The site on this bacterial winged helix-turn-helix transcriptional regulator poses a mixed chemical problem. Phenylalanine, alanine and proline offer nonpolar surface, but arginines and glutamates lie close by, so a binder must cover greasy patches while accommodating charges of both signs.

Target sequence: MKETLNTLRVLAEENRLRIFMALHEQELCVCQIVALLGLAASTTSKHLALMYQAGILDQRKEGRWAHYRVSREWLGDNARLATWLSGELAGSPRMQSDRGRLAKIFAMPPEKLCQPLEKCAPDKPVSRNRGRQR

Starting nanobody sequence: EVQLVESGGGLVQPGGSLTLSCAASGSYSGILRNAWYRQAPGKKRELVAGILGSGYTDYMDSVKGRFTISRDNAKNSVYLQMNSLRAEDTAVYYCAANAKGRRRIQRLYWGQGTLVTVSS

Structure prediction before any mutation:
């Protein structure tokens, strides 16, 4: 009960839904997510931290760049919700706009895009307890 | 490392059609975007068409309705169908990919190009 409620609370925000939709299909570095949202890097990092802490996202660090994707484990546990959200949101004007922004983002060399945002990782490591291993 | 090899270029008359192919090979864990660029002699390279991993496509204005980008994931290949060709379409066409190579590092990879000549 508590995990499901927390998932719904975290996803009940427009920018976190935008992040979910972008990361549902691919891994992005934080600077690409910042460019996609068009928000301050600190605001974007707060959204990512909330989603990571809730177990919706996995983080991978590669050098100085943090990368995020939707957790495979979370997708397995929440497959019907994820499929429903993807279906409901795919045709929206916001998602159409975000796909166009991603096309432009991916046209740039990633190191060129991320160089001004070298500190894209969250300010502090956030401890995350996914459920007990099973 | 990702390697991109273009094929299908050649000489074609105005109004004609041509299909370009780009085969991806090497070590990679995923392709985020494929694109076709072109460069005419003495001009800057320009984006012609792109396709995201999701299937979303984008085109430059001058080729909309004439060119179609598509991808075959089973063959790791990207295609550019070029119809109603004009002399202005004469250029070297380059395949590009934003892909995750070894250790899942994102990089922008380029093919060596294929020449398309539209001759009246």

Nothing here is measured in an experiment; all structures and binding effects are computational predictions. Numbering runs sequentially along each chain rather than by an antibody scheme.

At the start, the binder's CDR1 and CDR2 loops rest mainly on the target's helix from Arg99 to Phe106. CDR3 reaches the target's strand residues Arg60 and Glu62, as well as Gln32, Pro109 and Pro110. Each trial makes one mutation in the baseline, the best binder design so far.

## Trial 1: Tyr56Phe

Tyr56Phe in CDR2 decreases predicted affinity. The tyrosine lies against the target's Arg99 and Gly100, while the variant cannot be placed reliably. The deleted hydroxyl has no identified hydrogen bond to the target, so the contacts leave the loss unexplained.

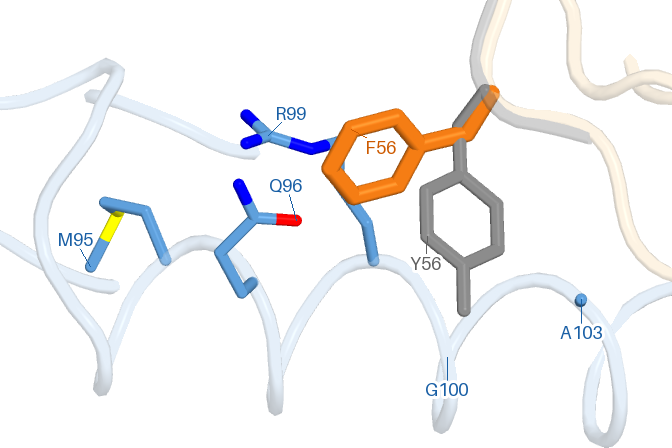
Tyr56Phe overlaid on the baseline pose, with the old side chain gray, the new one orange and target residues including Arg99 and Gly100 blue. Here and below, any dashes link polar atoms that lie close in one sampled model; a bond that most other predictions lack is treated as absent in the text.

## Trial 2: Gln106Leu

Gln106Leu in CDR3 is predicted to be very damaging. Glutamine hydrogen-bonds to the target's Gln32 and touches Pro110. Leucine has no amide to make that bond, which may be why no dependable binding mode emerges.

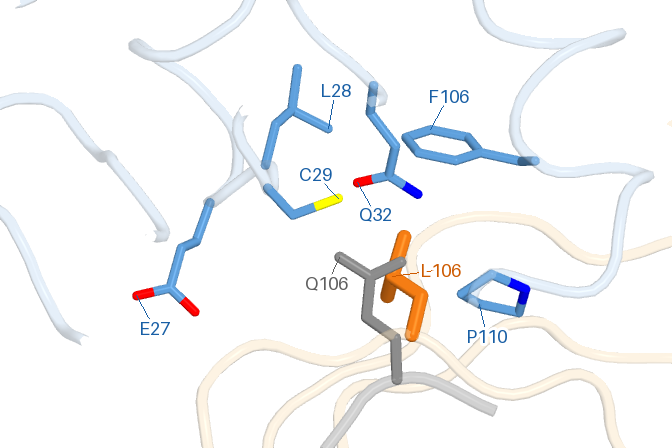
Gln106Leu overlaid on the baseline pose near target Gln32 and Pro110.

## Trial 3: Arg103Tyr

With Arg103Tyr in CDR3, the nanobody is far less likely to bind, by the model. The arginine only grazes the target's Arg60 and Glu62, yet the variant's placement becomes uncertain. Such light contacts do not account for the drop.

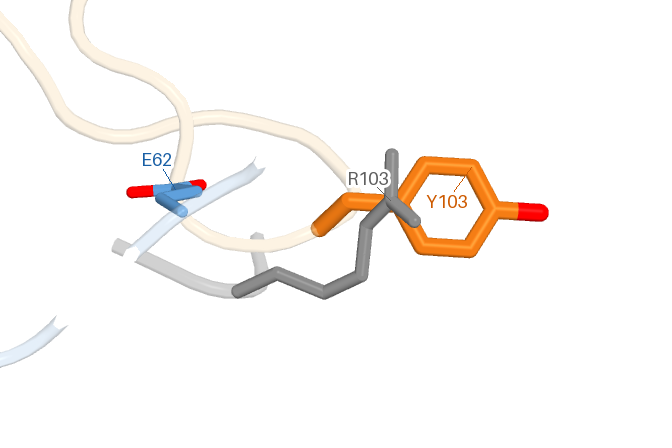
Arg103Tyr beside target Glu62.

## Trial 4: Arg104Tyr

Arg104Tyr in CDR3 sharply decreases predicted affinity. The arginine sits near like charges, the target's Arg60 and Arg69, but also leans on Arg60 and hydrogen-bonds to it through the binder's backbone. Tyrosine gives no convincing complex, so losing that fit may outweigh any relief of repulsion.

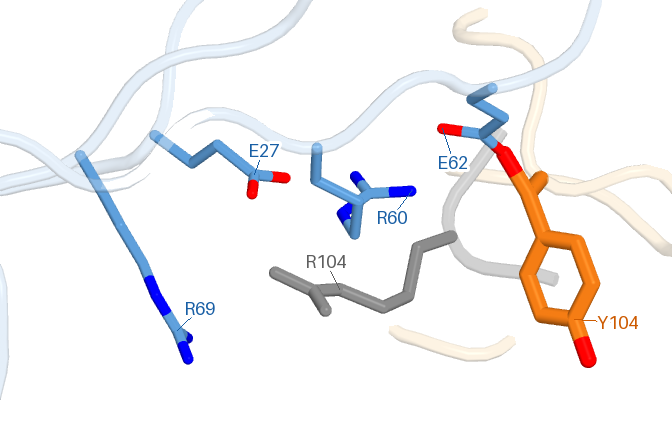
Arg104Tyr among target Glu27, Arg60, Glu62 and Arg69.

## Trial 5: Leu108Tyr

Leu108Tyr, further along CDR3, is predicted to be severely damaging. Leucine makes a nonpolar contact with the target's Pro109. The variant has no trustworthy pose, perhaps because a long, rigid ring fits this spot poorly.

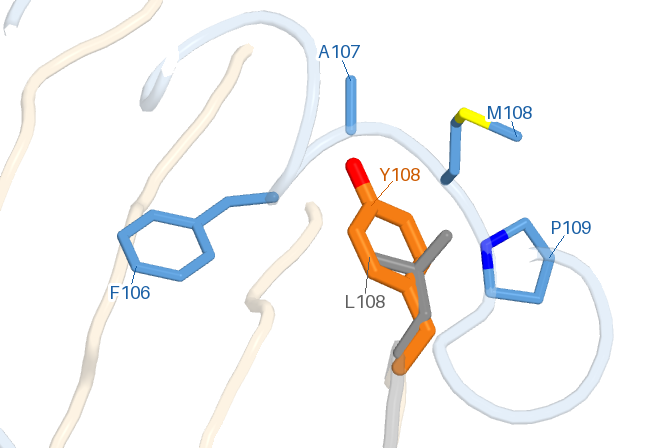
Leu108Tyr overlaid on the baseline pose beside target Phe106 through Pro109.

## Trial 6: Asp58Val

Asp58Val in CDR2 makes binding much less likely, by the model. Aspartate merely brushes the target's Ala103, and the valine variant cannot be positioned with confidence. The interface offers no clear reason, though the carboxylate might support the binder's own structure.

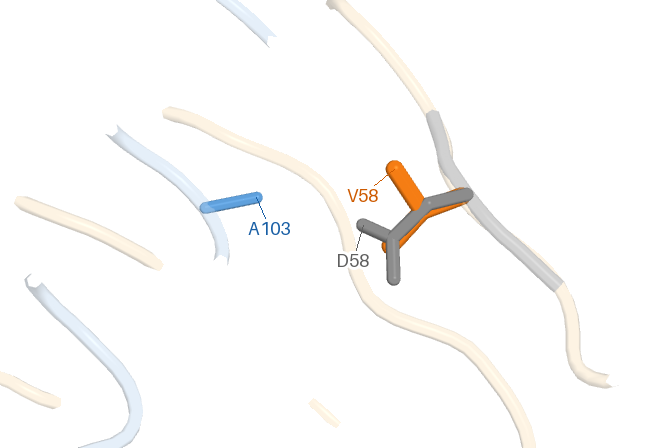
Asp58Val overlaid on the baseline pose near target Ala103.

## Trial 7: Ile105Arg

Ile105Arg in CDR3 increases predicted affinity. Isoleucine presents only hydrocarbon to the target's Glu62. Arginine keeps that packing and adds a salt bridge to the carboxylate, the likely source of the gain. This variant replaces the starting design as the baseline.

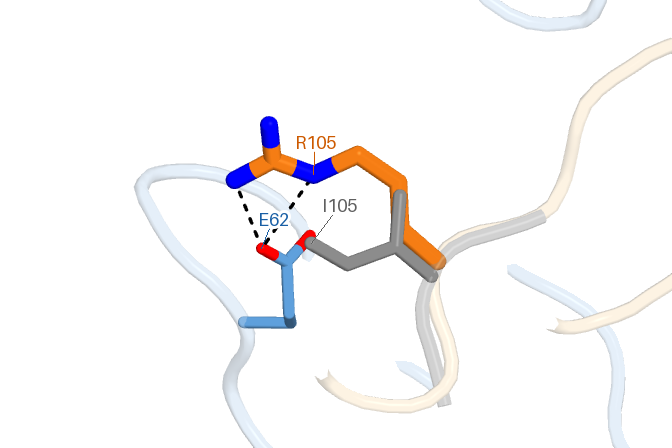
Ile105Arg next to target Glu62.

## Trial 8: Lys100Tyr

Lys100Tyr in CDR3 is predicted to be advantageous. Lysine holds a positive charge near the target's Arg69. The neutral tyrosine instead hydrogen-bonds to the backbone of target Glu27 and lies against Glu27 and His67. Both reduced repulsion and new contacts may contribute, and Tyr100 joins Arg105 in the baseline.

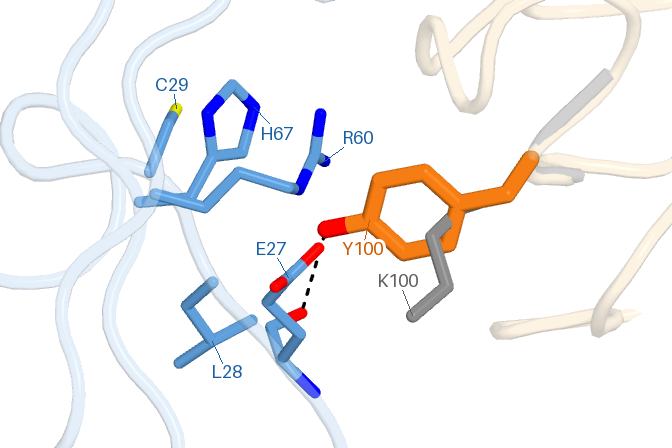
Lys100Tyr near target Glu27 and His67, with the old binder overlaid on the new pose.

## Trial 9: Tyr100Asp

Tyr100Asp greatly decreases predicted affinity. Aspartate lacks the ring and reach with which tyrosine meets the target's Glu27 and His67, and its charge may repel Glu27. No reliable pose is available to check this interpretation.

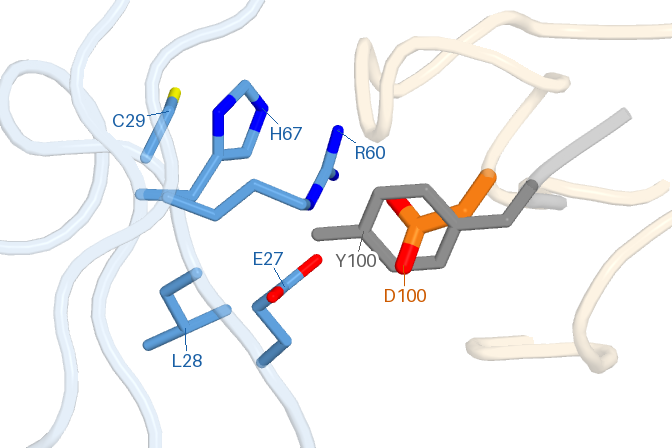
Tyr100Asp overlaid on the baseline pose near target Glu27 and His67.

## Trial 10: Arg107Leu

Arg107Leu in CDR3 leaves the design less likely to bind, by the model. Arginine skims the target's Pro110, and leucine skims Pro110 and Glu111. Elsewhere, binder Arg105 loses its salt bridge to target Glu62, suggesting an indirect effect through the loop.

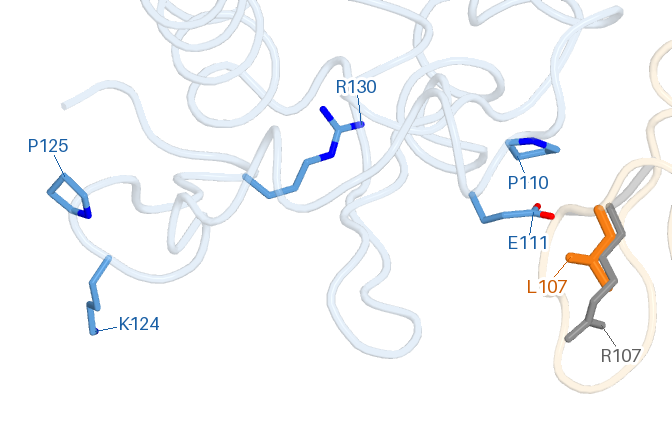
Arg107Leu with target residues including Pro110 and Glu111.

## Trial 11: Leu32Val

Leu32Val in CDR1 is predicted to be highly damaging. Leucine nestles against the target's Gln26 and Phe106, whereas the variant finds no clear placement. Valine is also hydrophobic, but it is shorter and branches nearer the backbone, so it probably cannot fill the same space.

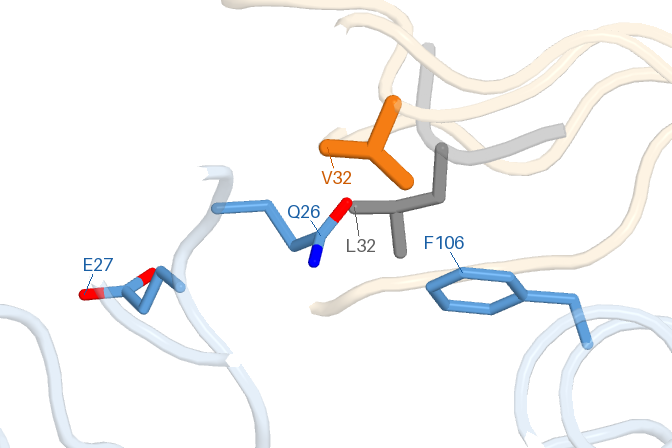
Leu32Val beside target Gln26, Glu27 and Phe106.

## Trial 12: Ser54Asp

With Ser54Asp in CDR2, predicted affinity increases. Serine makes only glancing contact with the target's Glu25 and Arg99. Aspartate forms a salt bridge with Arg99, which plausibly turns a marginal position into a useful one. The baseline now carries Asp54, Tyr100 and Arg105.

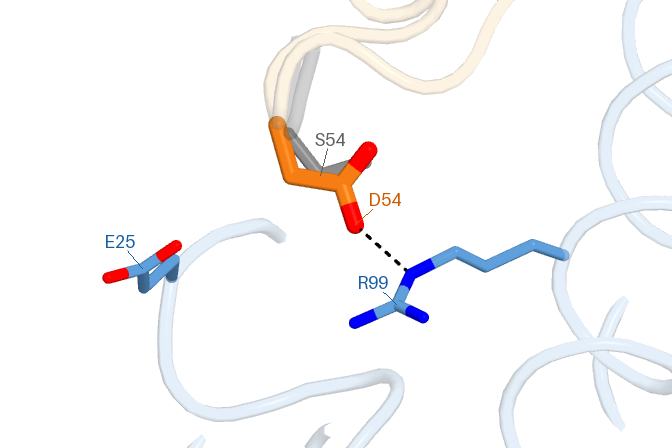
Ser54Asp with target Glu25 and Arg99.

## Trial 13: Tyr56Phe

Tyr56Phe, made on this newer baseline, is predicted to be tolerated, with no real change, and is not kept. Either ring covers the target's Arg99 and Gly100. Binder Tyr100 gains packing against target His67, while binder Arg33 loses its hydrogen bond to the backbone of target Ala103. The contrast with trial 1 suggests that the hydroxyl's value depends on the surrounding design.

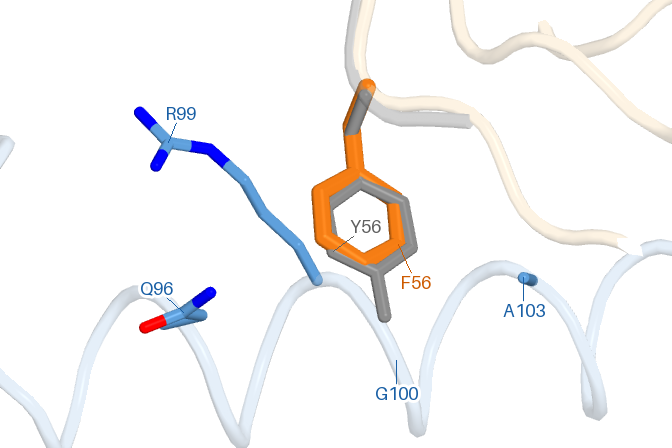
Tyr56Phe beside target Gln96, Arg99, Gly100 and Ala103.

## Trial 14: Leu52Ser

Leu52Ser in CDR2 leaves predicted affinity about the same. Leucine contacts the target's Arg99, Leu102, Ala103 and Phe106, but serine hardly reaches the last two, and binder Arg33 again loses its hydrogen bond. New packing by binder Tyr56 on target Ala103, and by binder Tyr100 on target His67, may compensate. The baseline retains leucine.

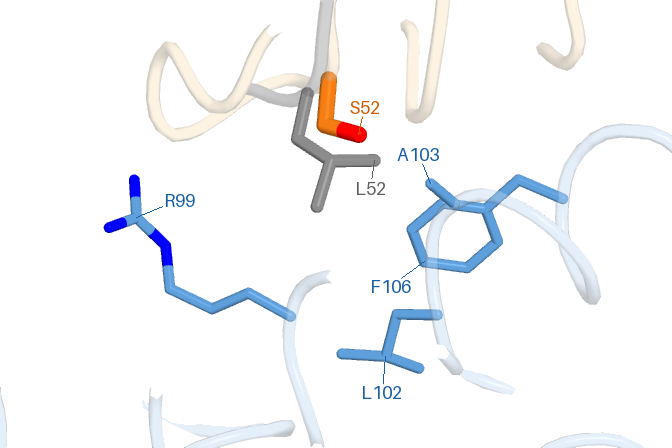
Leu52Ser facing target Arg99, Leu102, Ala103 and Phe106.

## Trial 15: Gln106Ser

After Gln106Ser, binding is far less likely, by the model, and the pose is uncertain. Serine is polar but probably too short to replace glutamine's bond to target Gln32 and its contact with Pro110. Together with the leucine result, this suggests that both reach and hydrogen bonding matter.

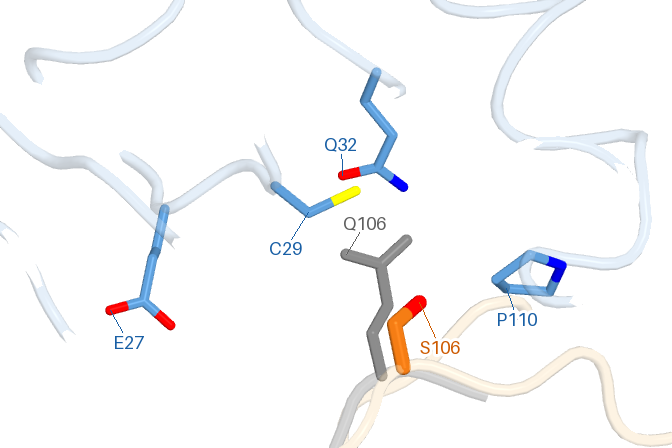
Gln106Ser with target Glu27, Cys29, Gln32 and Pro110.

## Trial 16: Tyr100Arg

Tyr100Arg causes a large decrease in predicted affinity. Arginine preserves the packing and backbone hydrogen bond at target Glu27 and even adds a salt bridge there. However, it brings positive charge near target Arg60, and binder Arg104 loses its backbone bond to that residue. These costs appear to exceed the value of the new ion pair.

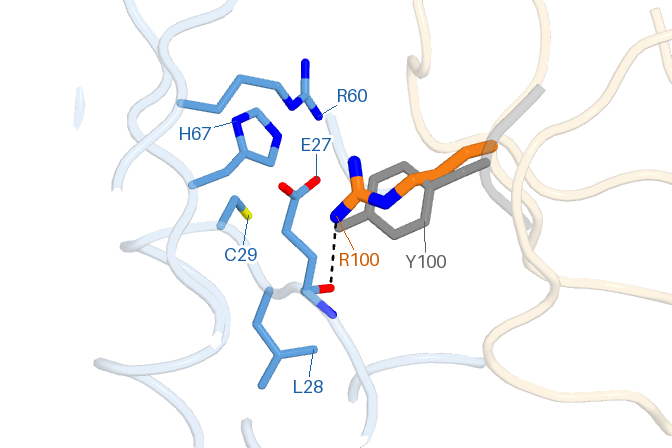
Tyr100Arg near target Glu27, Arg60 and His67.

## Trial 17: Arg103His

Arg103His is predicted to be tolerated, roughly matching the baseline without replacing it. Like arginine, histidine scarcely meets the target's Arg60 and Glu62, while binder Tyr100 gains a hydrogen bond to target His67. Arginine thus seems dispensable here, and tyrosine's earlier result may reflect its shape or the different baseline.

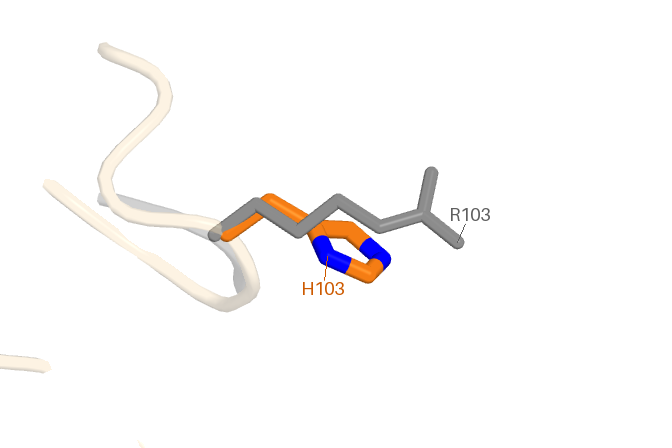
Arg103His, with no target residue close enough to be drawn.

## Trial 18: Leu108Trp

Leu108Trp is predicted to be strongly damaging. Tryptophan keeps leucine's contact with target Pro109, spreads onto Phe106 and Ala107, and hydrogen-bonds to the Phe106 backbone. These added contacts do not explain the loss, although the similar outcome with tyrosine suggests that large aromatics fit poorly.

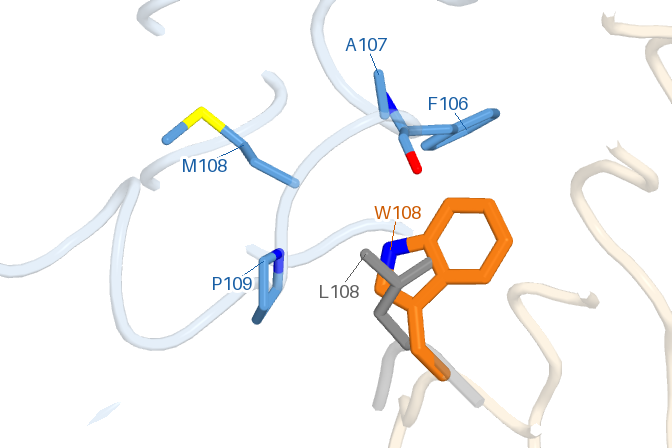
Leu108Trp against target Phe106, Ala107, Met108 and Pro109.

## The resulting design

The best design combines Ser54Asp, Lys100Tyr and Ile105Arg, and its predicted affinity is far above that of the start.

Final sequence: EVQLVESGGGLVQPGGSLTLSCAASGSYSGILRNAWYRQAPGKKRELVAGILGDGYTDYMDSVKGRFTISRDNAKNSVYLQMNSLRAEDTAVYYCAANAYGRRRRQRLYWGQGTLVTVSS

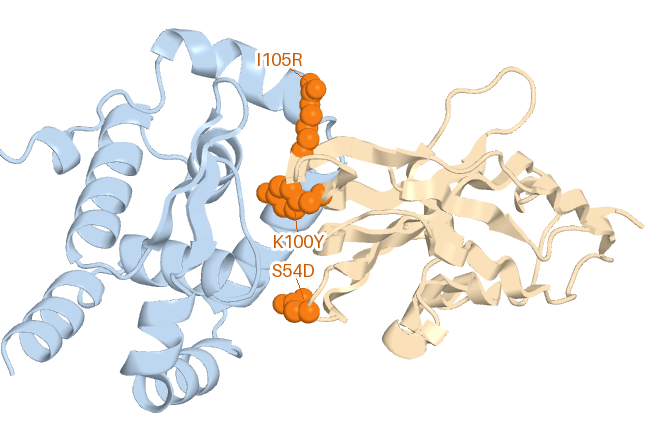
The whole final complex, with the target pale blue, the binder pale orange and the side chains that differ from the start as orange spheres.

Against the target's helix, the predictions favor a binder with leucine at 32 to reach target Phe106, and aspartate at 54 to pair with target Arg99. Binder Arg33 and Asn98 hydrogen-bond to the helix backbone, though neither is varied. Binder Leu52 and Tyr56 add packing but accept serine and phenylalanine, respectively, in the final design.

In CDR3, the predictions favor neutral tyrosine over charged residues at 100, glutamine at 106 for target Gln32, a modestly sized leucine at 108 for target Pro109, and arginines at 104 and 105. Individual ion pairs deserve caution: in the final model, binder Arg105 touches target Glu62 without a salt bridge, while binder Arg104 forms one with target Glu27.

The predictions argue against shortening binder residues 32 or 106, placing tyrosine at 103 or 104, or putting a large aromatic at 108. They also favor keeping binder Asp58 and Arg107 over the hydrophobic replacements tried, even though both make little contact with the target.